An asparagine on a strand of the target sits in the middle of this binding site, offering an amide that can both donate and accept hydrogen bonds. The target is a dinitrogenase iron-molybdenum cofactor biosynthesis domain-containing protein from Bacteroidota, and a 73-residue minibinder meets it with two helices. Every structure and every effect on binding described here is computed, not measured.

Target sequence: MKRLAIPIAEGKLSEFFGQCSYFEIFEIDKAYVKSSRIDFPQLKDIIQLPEWIASIGITDVVTFKIDKRIVNLFGNHKINLFIGIRKITSNEIIKKYLEGTLISDESIISEITSERE

Starting binder: NFFSSGLSEEEKKEEEKRKFERMARDQIKAYLKLGLSIEDIKDLFEIDLESYRHLYKDPKEVLERLIKEVMSQ

A model of the two together, with the target as the first chain:
Amino acid sequence: MKRLAIPIAEGKLSEFFGQCSYFEIFEIDKAYVKSSRIDFPQLKDIIQLPEWIASIGITDVVTFKIDKRIVNLFGNHKINLFIGIRKITSNEIIKKYLEGTLISDESIISEITSERE
Amino acid sequence: NFFSSGLSEEEKKEEEKRKFERMARDQIKAYLKLGLSIEDIKDLFEIDLESYRHLYKDPKEVLERLIKEVMSQ
Repeated sequence: MKRLAIPIAEGKLSEFFGQCSYFEIFEIDKAYVKSSRIDFPQLKDIIQLPEWIASIGITDVVTFKIDKRIVNLFGNHKINLFIGIRKITSNEIIKKYLEGTLISDESIISEITSERE
Repeated sequence: NFFSSGLSEEEKKEEEKRKFERMARDQIKAYLKLGLSIEDIKDLFEIDLESYRHLYKDPKEVLERLIKEVMSQ
């Protein structure tokens, strides 16, 4: 079963991880898709977010830009990330996810890796 | 509408395989560009392999093939 988390601000994908009001969660089991909301947790530091997301059984997260250290933390928790996804609605995102056409953006990833220097 | 009955279970599975492999290649490419190790990438897909056991005789072998294909580009 897949559980896809989409951070939402103003009805669309949040542009920055940690600036969202809530996560919209899509639970996907073959022909079954169910959505719910979970409020953004109270955390002392944003680096705690991947562990919290893992604790609620999330398998996939969608984001636009994200700090490279946070990417590594998601990887340690075996959570798949889609990076560089533009500001669109959650319904558009889940449609692309189900079609296999939700694709991470190489130019945004290049920006993230270039900033390491 | 009887003319839509040409799809077999094998054809449906092949479409599902194509969707998964497209996503997997794109994500492997992204993770390699981000600097994740091959071991980390394999660990990331471990949970997904359980979900795709109905499509493949050996899902781990498929993942290794996809990683090699992406790295050879």

Each variant is built on the running best, initially the starting binder, and compared with it. The first changes Y to V at position 31 in helix 1, where the tyrosine hydrogen-bonds to that central target asparagine, N80, and to the backbone of target L81. The edit is predicted to destabilize the complex greatly. No reliable binding pose emerges, plausibly because valine has neither the reach nor the hydroxyl to engage the strand.

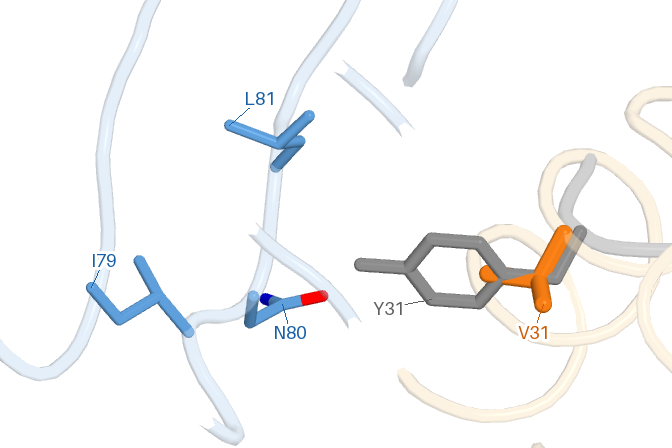
Y to V at position 31, laid onto the earlier pose, with the old side chain gray, the new one orange and target I79, N80 and L81 blue. Here and below, any dashes link polar atoms that lie close in one sampled model; the text follows the consensus of the predictions, so the two can differ.

The next variant makes two edits in helix 2, L to F at position 44 and E to D at position 46. The leucine rests against target G75, K78 and I79, while the glutamate forms a salt bridge with K78. Together the edits are predicted to stabilize the complex greatly, and this becomes the running best. The new ring lies on target V71, F74 and G75, the aspartate keeps the salt bridge, and binder I47 gains contact with K78. Glycine leaves room on a helix surface that may suit a flat ring, though this variant alone cannot divide the credit.

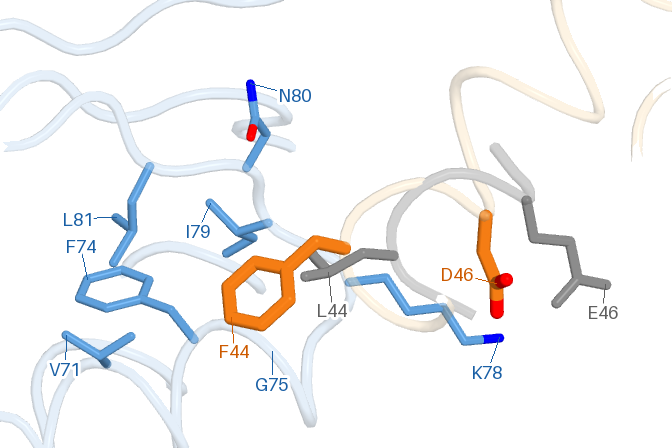
L to F at position 44 and E to D at position 46, with target V71, F74, G75 and K78.

In helix 1, M to Q at position 23 replaces a methionine that leans on target F82. The prediction is a less stable complex, so methionine stays. Glutamine still touches F82, reaches target G100 and hydrogen-bonds to the backbone of target L102. That bond may not repay the cost of taking an amide out of water beside an aromatic ring.

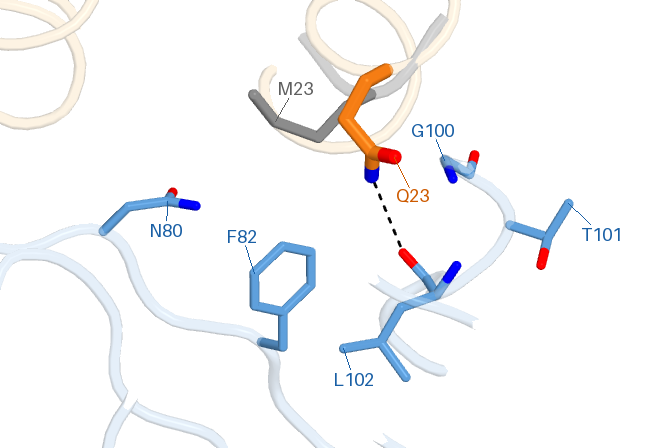
M to Q at position 23, near target F82, G100 and L102.

F to W at position 44 enlarges the ring that covers target V71, F74 and G75. This is predicted to destabilize the complex severely. Tryptophan gives up V71 and extends toward target K78, I79 and N80, hydrogen-bonding to the I79 backbone. It probably cannot fit where phenylalanine sits, and a wider spread of contacts need not mean a better fit.

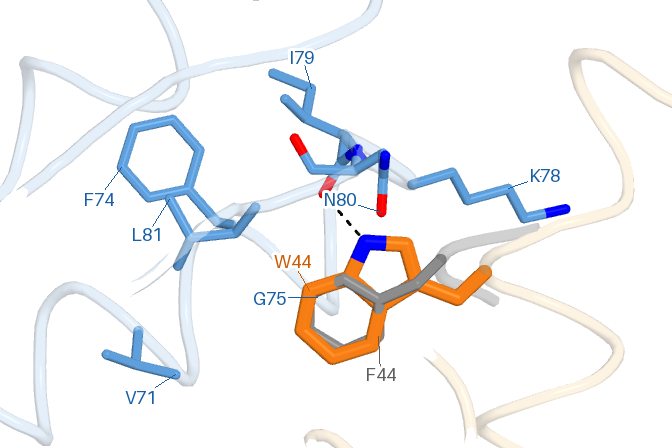
F to W at position 44, with target V71, F74, G75 and I79.

In the binder's loop, L to V at position 36 shortens a residue that only grazes target K68, V71 and N72. Predicted stability is about the same, and leucine is retained. Valine still brushes V71 and N72, so there was probably little packing to lose.

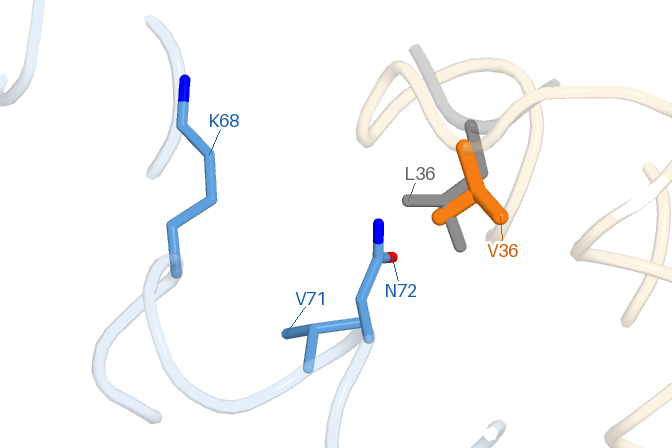
L to V at position 36, beside target K68, V71 and N72.

K to N at position 33 removes a helix 1 lysine lying along target E106, I109 and S110. The edit is predicted neither to stabilize nor to destabilize the complex appreciably, and it is not kept. Asparagine makes only glancing contact with target E106, I109 and T113, which suggests that the lysine's packing contributes little.

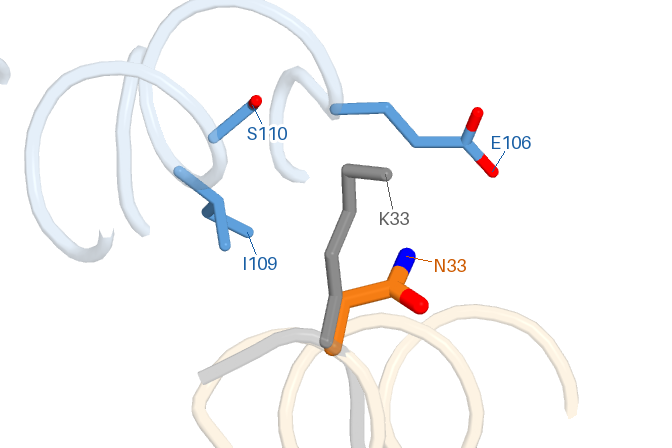
K to N at position 33, facing target E106, I109 and S110.

Y to H at position 31 substitutes a smaller ring for the tyrosine bonded to target N80 and the L81 backbone. Histidine is predicted to destabilize the complex. It packs against L81 and preserves the backbone bond, but loses the bond to N80. Taken with the valine result, this suggests that both tyrosine's length and its hydroxyl matter.

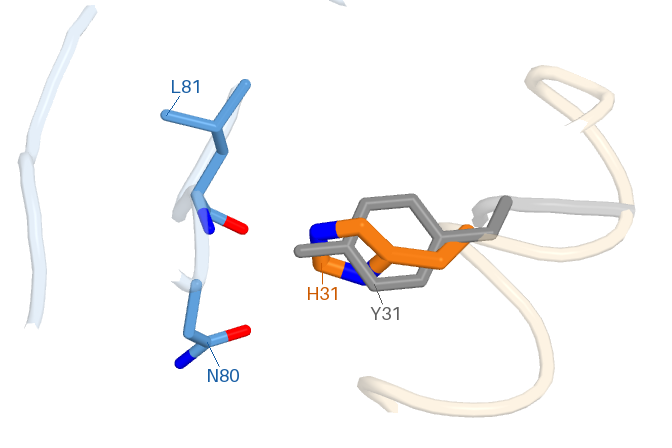
Y to H at position 31, with target N80 and L81.

D to Y at position 26 puts an aromatic ring in place of a helix 1 aspartate that touches target I103. The modelled complex is about as stable as before, leaving the running best unchanged. Tyrosine also rests on I103, and binder K29 gains a salt bridge with target E106. The position may be exposed enough to accept very different side chains.

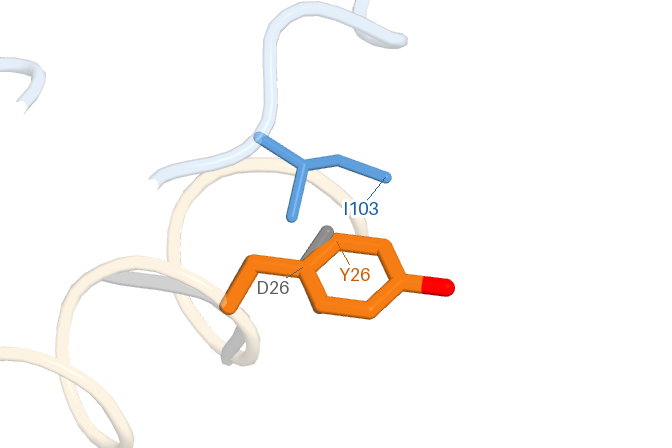
D to Y at position 26, against target I103.

L to P at position 34 alters a helix 1 residue that contacts target I109 and T113 and hydrogen-bonds through its backbone to target K68. A large destabilization is predicted, and the binder can no longer be placed with confidence. Proline lacks the backbone NH that a helix relies on, so it likely distorts this end of the helix.

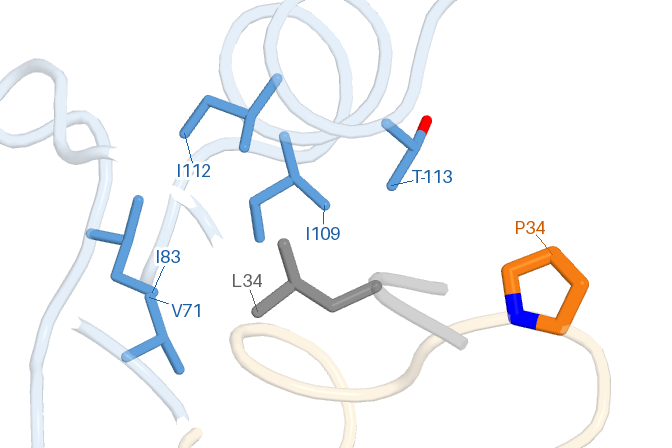
L to P at position 34, overlaid on the earlier pose near target I109, I112 and T113.

Q to L at position 27 exchanges an amide for a hydrocarbon of similar size. This helix 1 glutamine hydrogen-bonds to target N80, S104 and the L81 backbone, and packs against N80 and F82. The exchange is predicted to destabilize the complex sharply. It yields no dependable pose, perhaps because leucine would cover the strand's polar groups without bonding to them.

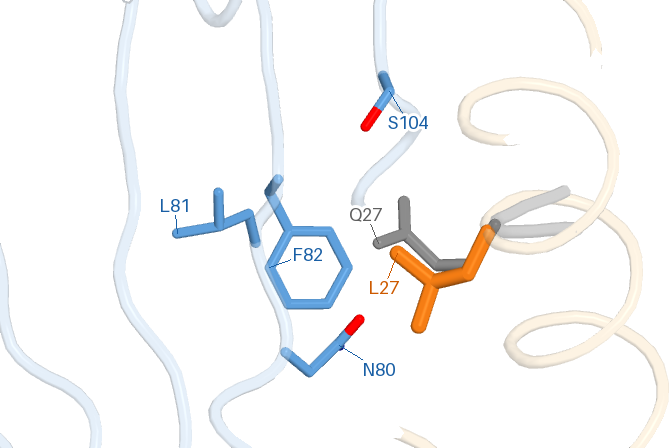
Q to L at position 27, overlaid on the earlier pose with target N80, L81, F82 and S104.

In helix 2, D to K at position 43 reverses the charge of a residue that scarcely reaches target G75 and K78. The variant is predicted to stabilize the complex and becomes the running best. Lysine lies across G75 and hydrogen-bonds to target N76, although binder D46 loses its salt bridge with K78. The long, flexible chain seems to span a gap that aspartate cannot.

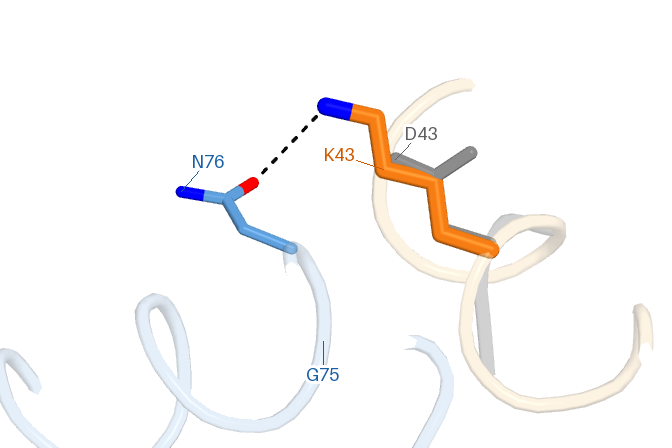
D to K at position 43, with target G75 and N76.

One turn away, D to L at position 40 replaces an aspartate in faint contact with target N72. This is predicted to destabilize the complex greatly, leaving the binder's placement uncertain. The loss of so light a contact does not explain the result.

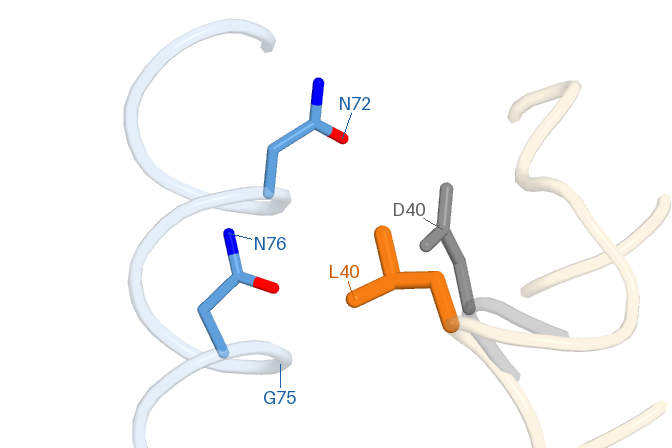
D to L at position 40, near target N72, G75 and N76.

K to W at position 43 swaps the lysine on target G75 and N76 for a bulky ring. The computed complex is much less stable. Tryptophan settles against target K78 instead, and the return of binder D46's salt bridge does not compensate. A slender chain with a polar tip appears to suit this spot better.

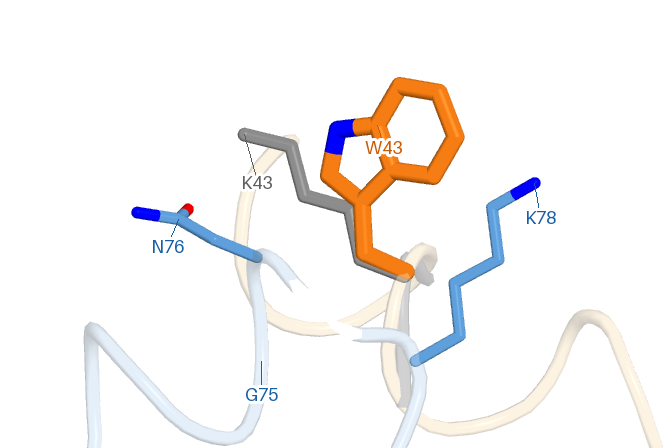
K to W at position 43, with target G75, N76 and K78.

Another variant combines Q to V at position 27 with F to Y at position 44. The glutamine bonds to target N80, L81 and S104, and the phenylalanine covers target V71, F74 and G75. The pair is predicted to destabilize the complex heavily, and gives no trustworthy pose. Losing the amide could be enough, judging by leucine at position 27, so the effect of tyrosine remains unknown.

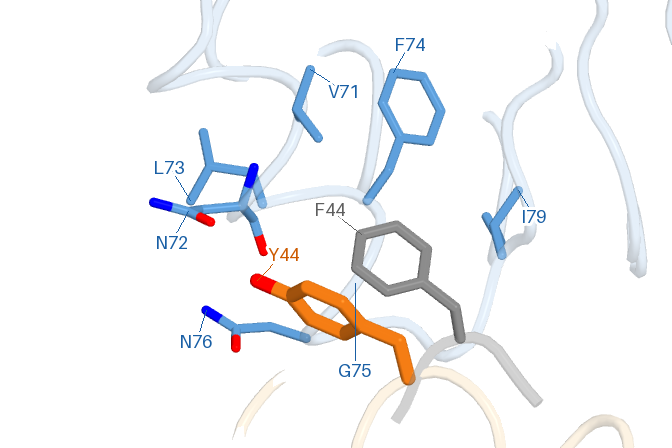
F to Y at position 44, overlaid on the earlier pose with target V71, F74 and G75.

D to G at position 40 deletes the side chain that skims target N72. The edit is predicted to destabilize the complex. Glycine makes no lasting contact, and hydrogen bonds from binder K19 to target L98 and from binder L34 to target K68 disappear. Since leucine also fares poorly here, aspartate may help maintain the binder's local structure, though the contacts do not establish this.

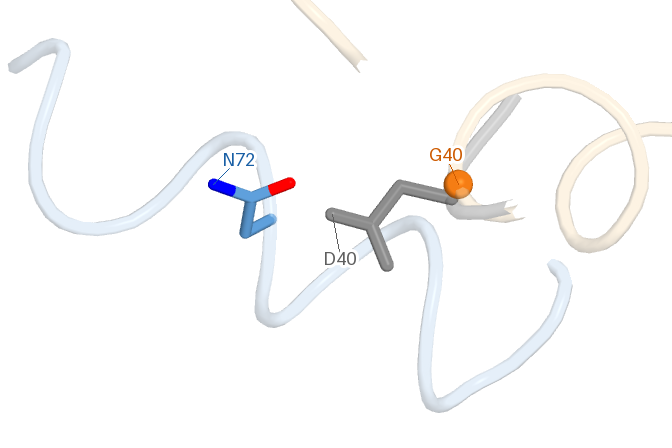
D to G at position 40, beside target N72.

F to L at position 44 takes the ring off target V71, F74 and G75, restoring the starting residue while binder D46 stays. Strong destabilization is predicted. Leucine returns to target G75, K78 and I79, and binder K43 loses its hold on target G75 and N76. This reversal isolates position 44 and suggests that phenylalanine supplied much of the earlier paired gain.

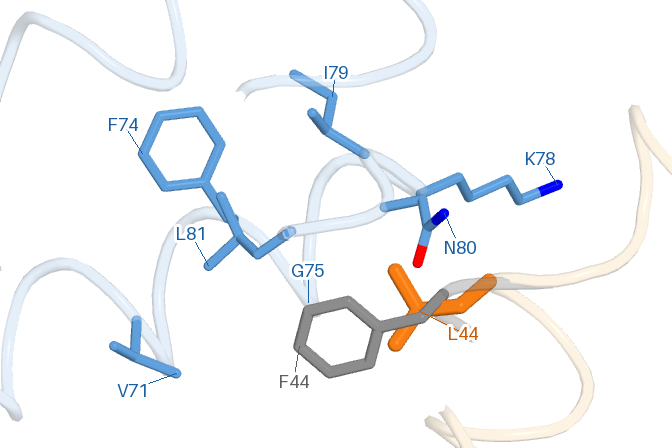
F to L at position 44, with target V71, F74, G75, K78 and I79.

Q to Y at position 27 comes together with D to Y at position 48. The glutamine bonds to target N80, L81 and S104, while the helix 2 aspartate pairs with target K2 and lies near the like charge of target D60. The combination is predicted to destabilize the complex greatly, with no convincing pose. Crowding at the strand or loss of the salt bridge could be responsible, and the two cannot be separated.

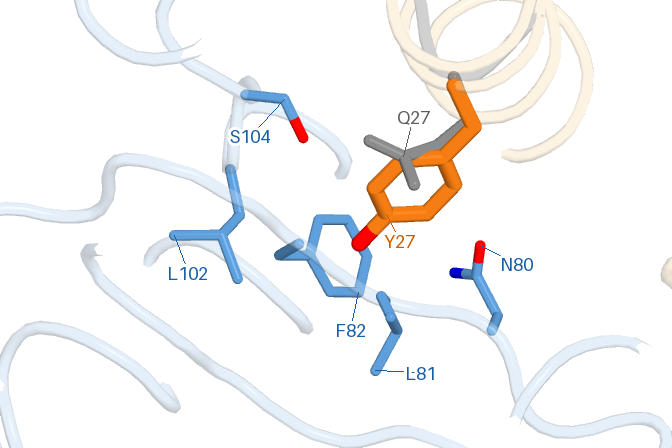
Q to Y at position 27, overlaid on the earlier pose with target N80, L81, F82 and S104.

K to R at position 19 conserves the charge of a helix 1 residue that touches target E99 and hydrogen-bonds to the backbone of target L98. Arginine is predicted to stabilize the complex, making this the running best. It keeps those contacts and adds target G100, while binder M23 gains target L102 and binder L36 gains target N72. Its broad guanidinium group probably covers this helix end more fully.

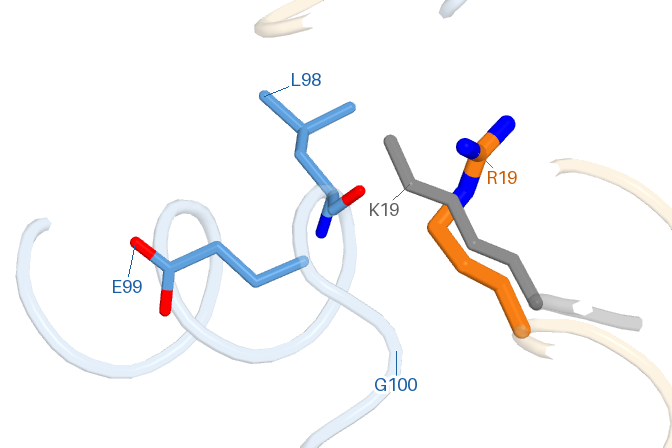
K to R at position 19, with target L98, E99 and G100.

K to R at position 33 makes the same exchange at a lysine now resting on target I109. Predicted stability hardly moves, so lysine stays. Arginine keeps that contact and adds a salt bridge to target E106 and a hydrogen bond to target S110. As with asparagine, the position seems indifferent, perhaps because water competes for these partners.

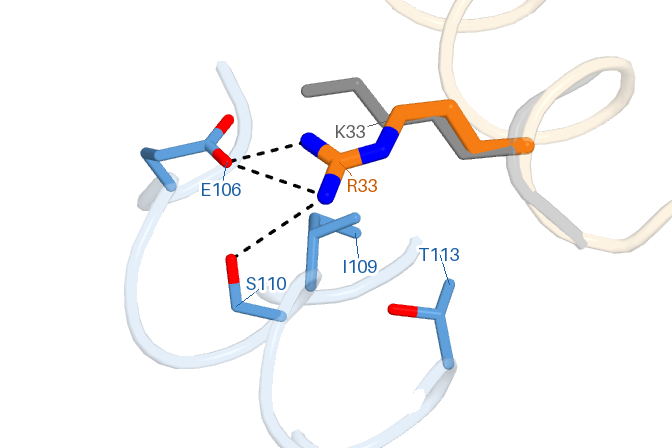
K to R at position 33, facing target E106, I109 and S110.

The best design overall carries K to R at position 19, D to K at position 43, L to F at position 44 and E to D at position 46. Its complex is predicted to be far more stable than the starting one.

Final binder: NFFSSGLSEEEKKEEEKRRFERMARDQIKAYLKLGLSIEDIKKFFDIDLESYRHLYKDPKEVLERLIKEVMSQ

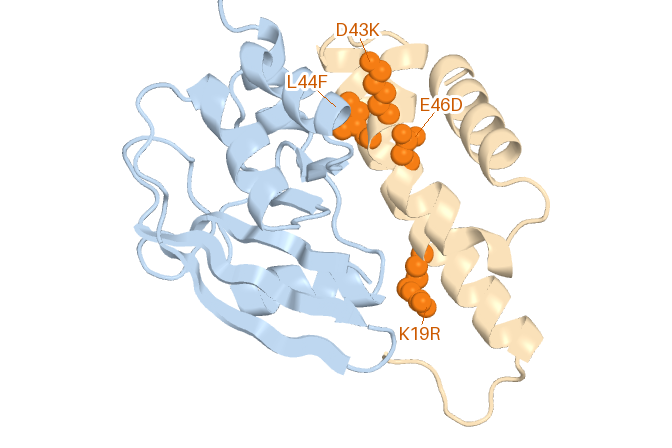
The whole final complex, with the target pale blue, the binder pale orange and side chains that differ from the start as orange spheres.

The predictions favor a binder that meets the target's strand at N80 and L81 with well-placed hydrogen bonds, supplied here by Q27 and Y31. Beside this polar center, they favor phenylalanine at binder position 44, over both leucine and tryptophan, to cover target V71, F74 and G75. Long basic side chains do well on the flanks, with lysine at position 43 reaching target N76 and arginine at position 19 lying along target L98 to G100. Methionine is preferred to glutamine at position 23, against target F82.

The predictions argue against a hydrocarbon in place of the amide at position 27, shorter residues at 31, proline at 34 and a bulky ring at 43. They also favor keeping binder D40, despite its light contact. Positions 26, 33 and 36 tolerate the edits tried but gain nothing from them, even when new contacts appear.